An arginine at the end of a β-strand was the landmark of this site on a molluscan UspA domain-containing protein, and a 67-residue minibinder was modelled alongside that strand. All structures were computed, and every verdict on binding is a prediction from the modelled interface, not a measurement.

Target: MANTSPASVIAPSTRTVIIGVDDSCFSEYAFNFYLTHVRKTGDNIVLVHVPEFHGVIQAPAMLTDPGVVHELVKEEEIRTRQLVHKYSEKMKQFGLGGKMKQMTGKVGESIIETSRAEHADLIIVGTRGMSKVRRTFLGSVSDYLVHHANVPVLVCRHKEFDAQHDRVHHHHHHR

Starting binder: MKRAVLILDEPDDDDDRYPVALFYEDEDDDDDGPFTFYLGARNVSLEEFRRIVDEIVEEFNRRRAEQ

Predicted complex (target, then binder):
Amino acid sequence: MANTSPASVIAPSTRTVIIGVDDSCFSEYAFNFYLTHVRKTGDNIVLVHVPEFHGVIQAPAMLTDPGVVHELVKEEEIRTRQLVHKYSEKMKQFGLGGKMKQMTGKVGESIIETSRAEHADLIIVGTRGMSKVRRTFLGSVSDYLVHHANVPVLVCRHKEFDAQHDRVHHHHHHR
Amino acid sequence: MKRAVLILDEPDDDDDRYPVALFYEDEDDDDDGPFTFYLGARNVSLEEFRRIVDEIVEEFNRRRAEQ
């Protein structure tokens, strides 16, 4: 008699991990931390990126020159294309199984929607961790995830200096 | 239903242990509110952290399977 395969229930060798990514060093840190210290063989990775069109379109559209809006949208499209290329190459370089999804709308909602659609087991996001940031500050995305995610959420806090080694040009360190 | 958020900070300069806060909401306990059990100022090695993540993910999956 054929029965339900217990291996699919008790052999959770395949996890689906959602990682929110943007053009910041914070999401890059979180991605690298996952690869190095959290990843299990066979993980299915879904990278989620949400371009920043909504803020420009909603707030300034009533008061802003249409030509300025066009240039801002164009700049965001270029950044998104570069980001997709970067992470596609990382996925190939490290032999990672999965995909990258570009979503529209609010970042937290998009991550949750993707988490549900992909049956995620874990959500990972990066955020600023500089000492000057309030300790209770999670950012709006992390705060949304806390209230809406039904899977564990890992928030990786990162100090800015590491991701921008050549760009650490503080001609006057905070004094 | 439970929620779990792990907040991972970078170690201090001389330390290879990571400060971790775990915020754990247990809605089955409705006395004071579902707040947070956390590891506190717990500093963990990467091996400990990986185990914590794995255990939490497995616990959530187990609970979903029982529903």
């Amino acid at each position: 008699m054929a029965n339900t395969s217990p291996a699919s229930v008790i052999a959770p060798s395949t996890r689906t991990v959602i990682i929110g990514v943007d053009d910041s060093c914070f999401s890059e840190y979180a991605f690298n931390f996952y690869l190095t210290h959290v990843r299990k063989t066979g993980d299915n990775i879904v990278l989620v990126h949400v371009p920043e069109f909504h803020g420009v379109i909603q707030a300034p559209a009533m008061l802003t020159d249409p030509g300025v809006v066009h240039e801002l949208v164009k700049e965001e499209e270029i950044r998104t294309r570069q980001l997709v290329h970067k992470y596609s190459e990382k996925m190939k370089q490290f032999g990672l199984g999965g995909k990258m999804k570009q979503m529209t709308g609010k970042v937290g909602e998009s991550i949750i929607e993707t988490s549900r659609a992909e049956h995620a087991d874990l959500i990972i996001v990066g955020t600023r961790g500089m000492s000057k940031v309030r300790r209770t500050f999670l950012g709006s995305v992390s705060d949304y995830l806390v209230h809406h995610a039904n899977v564990p959420v890992l928030v990786c806090r990162h100090k800015e200096f590491d991701a921008q080694h050549d760009r650490v040009h503080h001609h006057h360190h905070h004094r | 239903m439970k929620r779990a958020v792990l907040i991972l900070d970078e170690p201090d300069d001389d330390d290879d242990r990571y400060p971790v806060a775990l915020f754990y909401e247990d809605e089955d306990d409705d006395d004071d509110g579902p707040f947070t059990f956390y590891l506190g100022a717990r500093n963990v090695s990467l091996e400990e952290f990986r185990r914590i993540v794995d255990e939490i993910v497995e616990e959530f999956n187990r609970r979903r399977a029982e529903q």

The binder's first strand paired with target V153, V155 and the arginine, R157. Its helix lay across target F33, L122 and P152, with charged contacts to R15 and D121. Each variant carried swaps in the binder and was compared with the parent, the best design up to that point.

D9S, D54A and I56F together underperformed the starting design in silico by a wide margin. No reliable pose emerged. Binder D9 had formed salt bridges with target R135 and R157, and D54 with R15, so both lost charges may have mattered, as may a larger ring where I56 had met target P152.

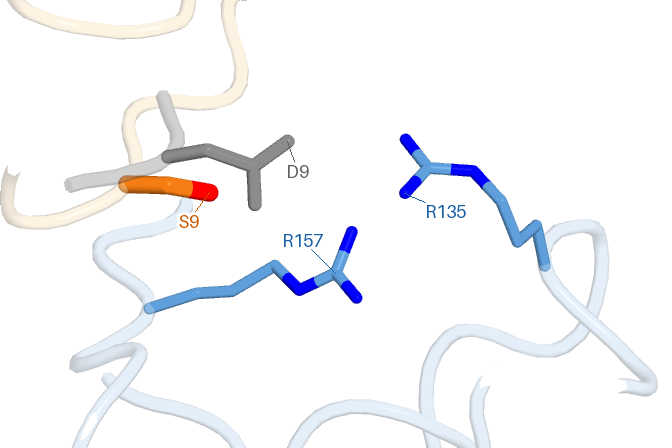
D9S near target R135 and R157, with the old side chain gray, the new one orange and target residues blue. Each close-up shows one of several predicted models, with close polar atoms joined by dashes; the text counts only contacts that most of the models share.

With V5L, L6I and L46I, the design outperformed the parent in silico. Binder V5 had touched only target V146, whereas the longer leucine also reached L138 and V153, plausibly filling that hydrophobic patch better. I6 kept the backbone hydrogen bonds to target V153 and V155, and I46 stayed against F33 and H37. Elsewhere, binder A4 gained contact with target P152, and D9 lost its bridge to R135. This variant became the parent.

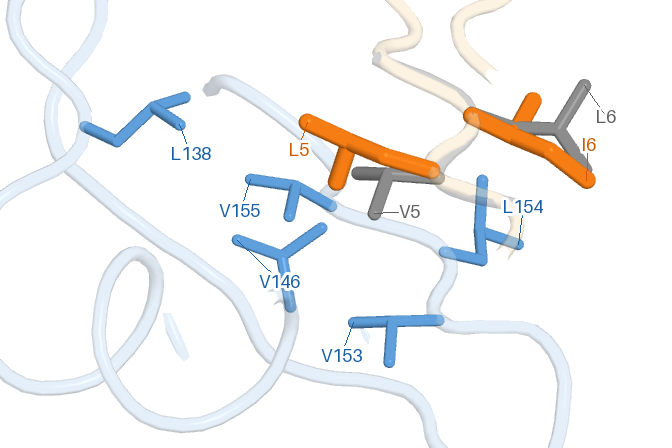
L6I and V5L beside target L138, V146 and V153 to V155.

L5M, L8I and D9E left the design level with the parent in silico. Binder M5 traded target L138 for S142 and V155, I8 sat against F33 and C156 as leucine had, and E9 kept the salt bridge to R157. Each swap preserved its position's chemistry, which may explain the tie. None was carried forward.

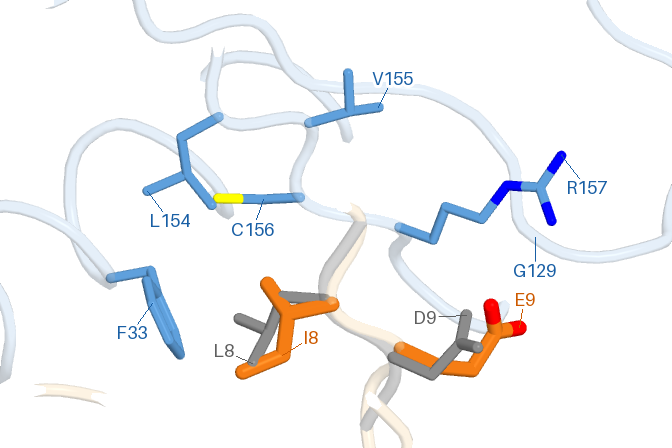
L8I and D9E with target F33 and L154 to R157.

The variant with I7M, E10R and F60W underperformed heavily in silico. Binder E10 had lain against target Y29, H158 and K159, hydrogen bonding to H158 and the K159 backbone. Arginine lost all of this and touched only F161, perhaps because a positive charge suited this basic stretch poorly. M7 kept the old contacts, while W60 stayed on target V151 and P152 and hydrogen bonded to the N150 backbone.

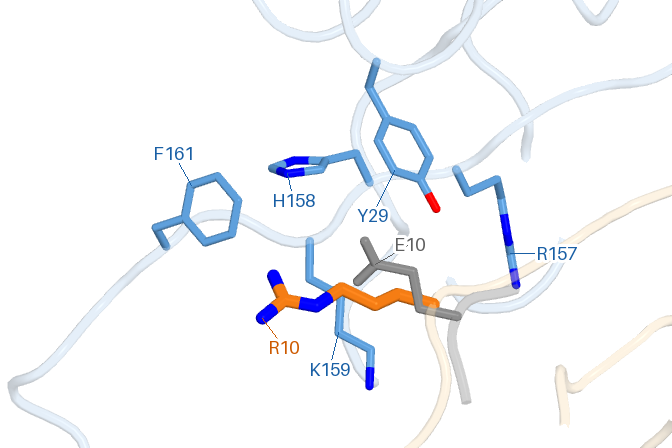
E10R among target Y29, R157 to K159 and F161.

Combining I6V, E10Q and D12E gave a design that underperformed in silico. Binder V6 retained the strand pairing, and Q10 kept its hydrogen bonds but left target Y29. E12 formed a salt bridge with target K159, which D12 had only grazed. That gain apparently did not offset the smaller side chain at 6 or the changes at 10.

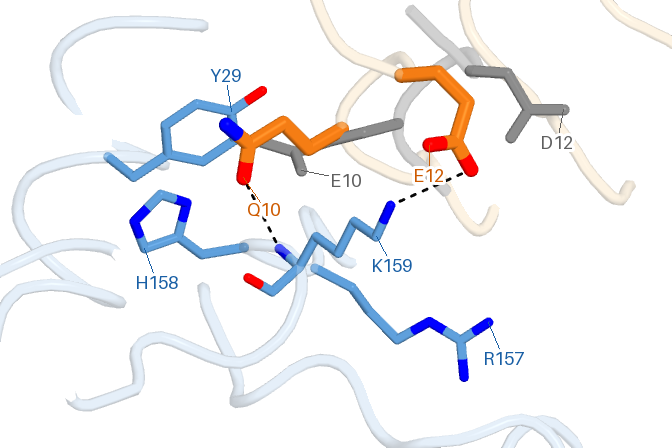
E10Q and D12E near target Y29 and R157 to K159.

E27S, E55A and F60V underperformed the parent in silico by far. Binder positions 27 and 55 had no lasting target contact before or after. F60 had covered target N150, V151 and P152, while valine reached only P152. The lost ring was the likeliest cause, though the other swaps could have affected the binder's fold.

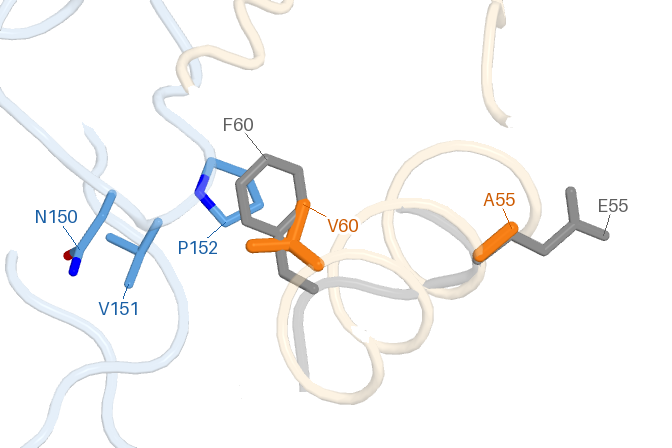
F60V and E55A, shown with target N150, V151 and P152.

E10I, D12Q and V57L also underperformed in silico. Binder I10 lay against target Y29, F33, C156 and H158 and made a backbone hydrogen bond to R157, but gave up the bonds to H158 and K159. Q12 touched target K159 and F161, and L57 added R15 and P152 to its L122 contact. The broader packing seemingly could not replace the glutamate's polar interactions.

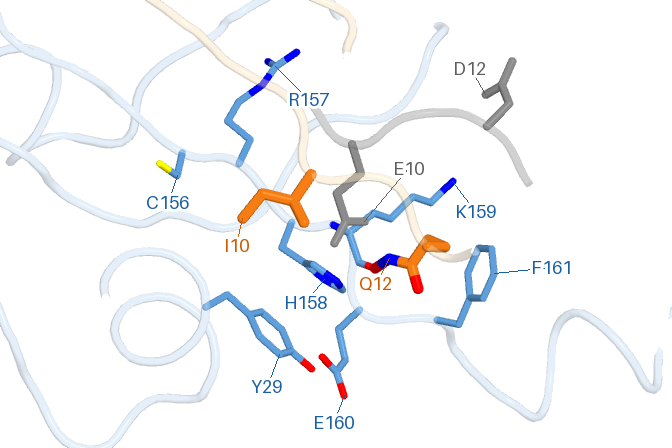
E10I and D12Q beside target Y29 and C156 to F161.

The swaps I6W, E10Y and F60V produced a variant that underperformed sharply in silico. It had no dependable pose. Tryptophan may have been too large for the paired strand, where binder I6 had rested on target L154, and the variant also lacked the E10 carboxylate and the F60 ring.

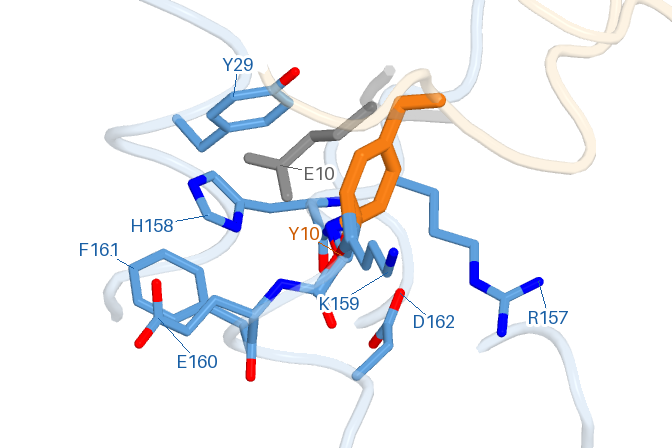
E10Y with target Y29 and R157 to D162.

I7R, L8Y and F49Y greatly underperformed the parent in silico. The binder took a different pose, and none of these positions held a steady contact. Binder I7 had lain against target L138 and R157, where arginine could face charge repulsion. L8 and F49 had both pressed on target F33, probably leaving little room for tyrosines and their hydroxyls.

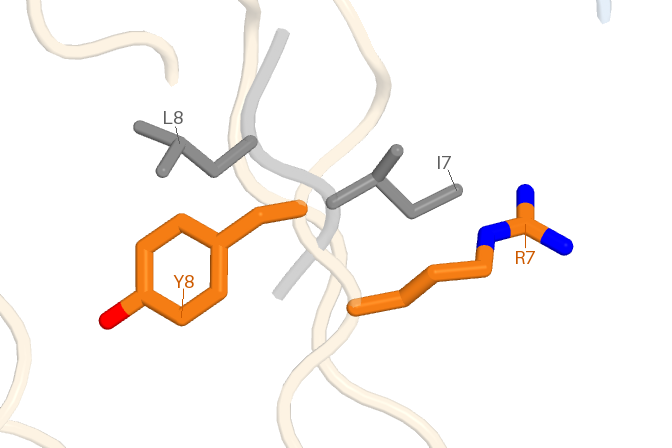
L8Y and I7R, with the old binder laid onto the new pose and no target residue close enough to draw.

With L5F, L8S and I46M, the design underperformed severely in silico. The model gave no trustworthy placement. Serine would have removed the hydrophobic bulk that binder L8 set against target F33 and C156, while phenylalanine may have crowded the V146 patch. The effect of methionine near target H37 could not be separated from these.

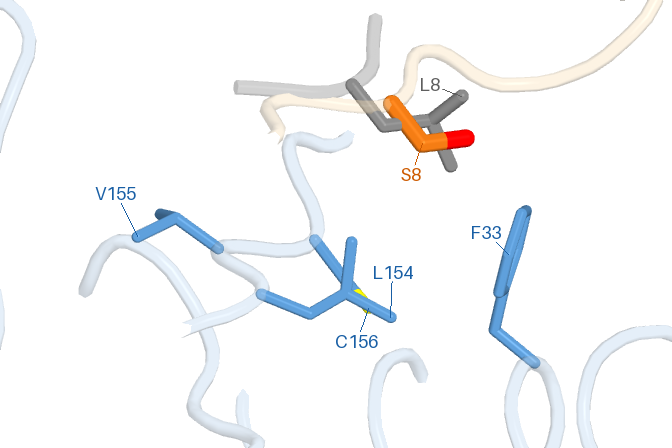
L8S near target F33 and L154 to C156.

R3Q, D9Y and N61L underperformed in silico. Binder R3 had touched target H147 and hydrogen bonded to its backbone, whereas glutamine bonded to the V146 backbone instead. Y9 reached the target R135 backbone and lay against R157, but without the salt bridge. L61 only brushed target D121, to which asparagine had hydrogen bonded. Losing polar partners for these charged target residues was a plausible cost.

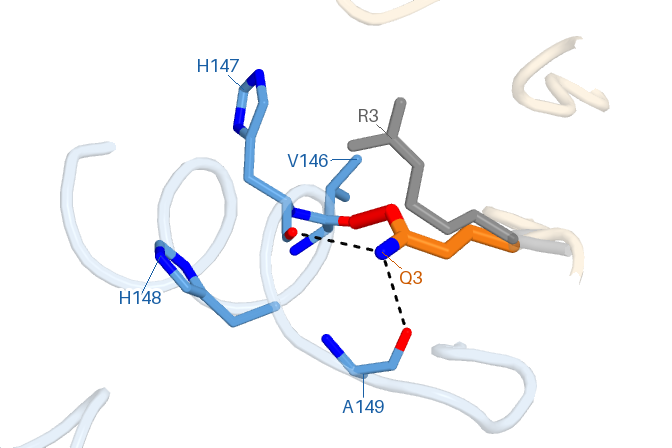
R3Q beside target V146 to A149.

A variant carrying R3L, L5D and L8F underperformed by a large margin in silico. No convincing pose was found. Aspartate would have put a charge into the hydrophobic patch of target L138, V146 and V153, and a ring at binder position 8 may have collided with target F33. The H147 contacts of binder R3 were also at stake.

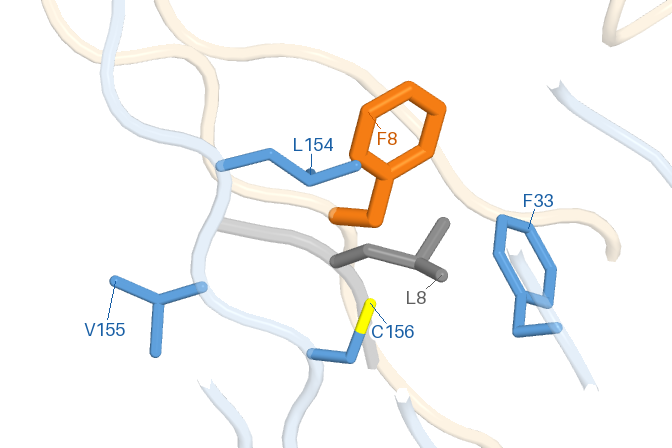
L8F near target F33 and L154 to C156, with the variant laid onto the earlier design's pose.

R3Y, E10P and F49I substantially underperformed in silico. The pose shifted, all three positions lost steady contact, and binder I6 no longer paired with target V153. Proline could not supply the side-chain bonding of E10 and may have distorted the strand's exit, while isoleucine lacked the ring that F49 had laid on target F33 and L154.

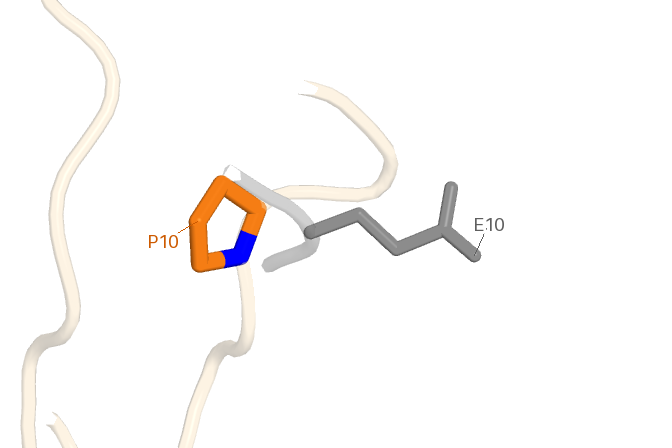
E10P, with the old binder laid onto the new pose and no target residue near enough to draw.

Together, I7Y, D54P and F60M underperformed drastically in silico. The pose was too uncertain to interpret. Proline removed the charge that had met target R15 and probably disrupted the binder's helix. The variant also put a bulky ring near target L138 and a flexible chain in place of the ring on P152.

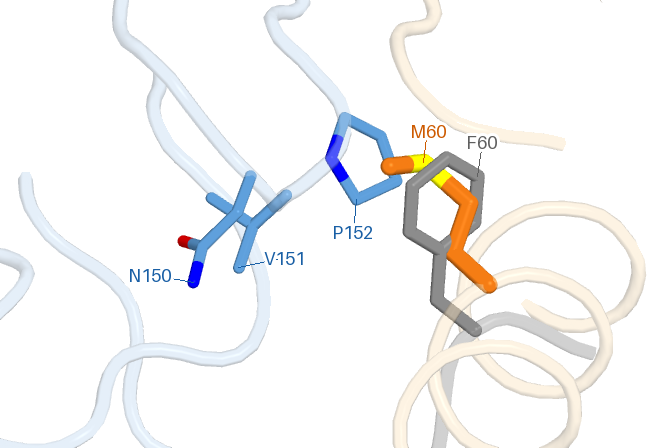
F60M with target N150, V151 and P152.

L8I, G40E and N61R outperformed the parent in silico. Binder I8 kept the contacts of leucine, and position 40 had no steady target contact either way. Where N61 had hydrogen bonded to target D121, arginine formed a salt bridge with it and also reached the T14 backbone. That made N61R the likeliest contributor, although it was never tested alone. Binder I7 lost contact with target L138. All three swaps were kept.

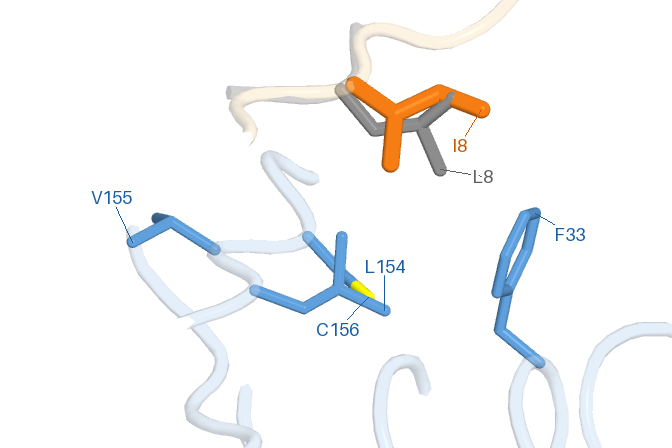
L8I against target F33 and L154 to C156.

This variant was the best overall. It carried V5L, L6I, L8I, G40E, L46I and N61R, and outperformed the start in silico with a confidently predicted interface.

Final binder: MKRALIIIDEPDDDDDRYPVALFYEDEDDDDDGPFTFYLEARNVSIEEFRRIVDEIVEEFRRRRAEQ

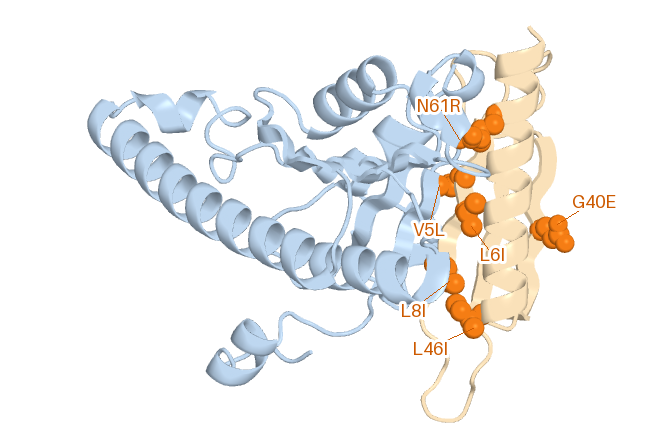
The final complex, with the target pale blue, the binder pale orange and side chains that differ from the start as orange spheres.

The predictions favored a binder strand paired with target V153, V155 and R157, carrying aliphatic side chains at positions 5 to 8. Leucine at 5 suited the L138 and V146 patch, and isoleucine or leucine at 8 suited F33 and C156. On the binder's helix, they favored I46 and F49 against target F33, and F60 over N150 to P152.

Around that core, the favored designs offered acidic residues to the target's basic ones: position 9 to R157, E10 to H158 and K159, and D54 to R15. Binder R61 and R64 met the acidic target D121. Since swaps always came in groups, the warnings are inferences, but the predictions went against aromatic or charged residues at 5 to 8, serine at 8, proline in the helix, and every replacement tried for E10 or F60.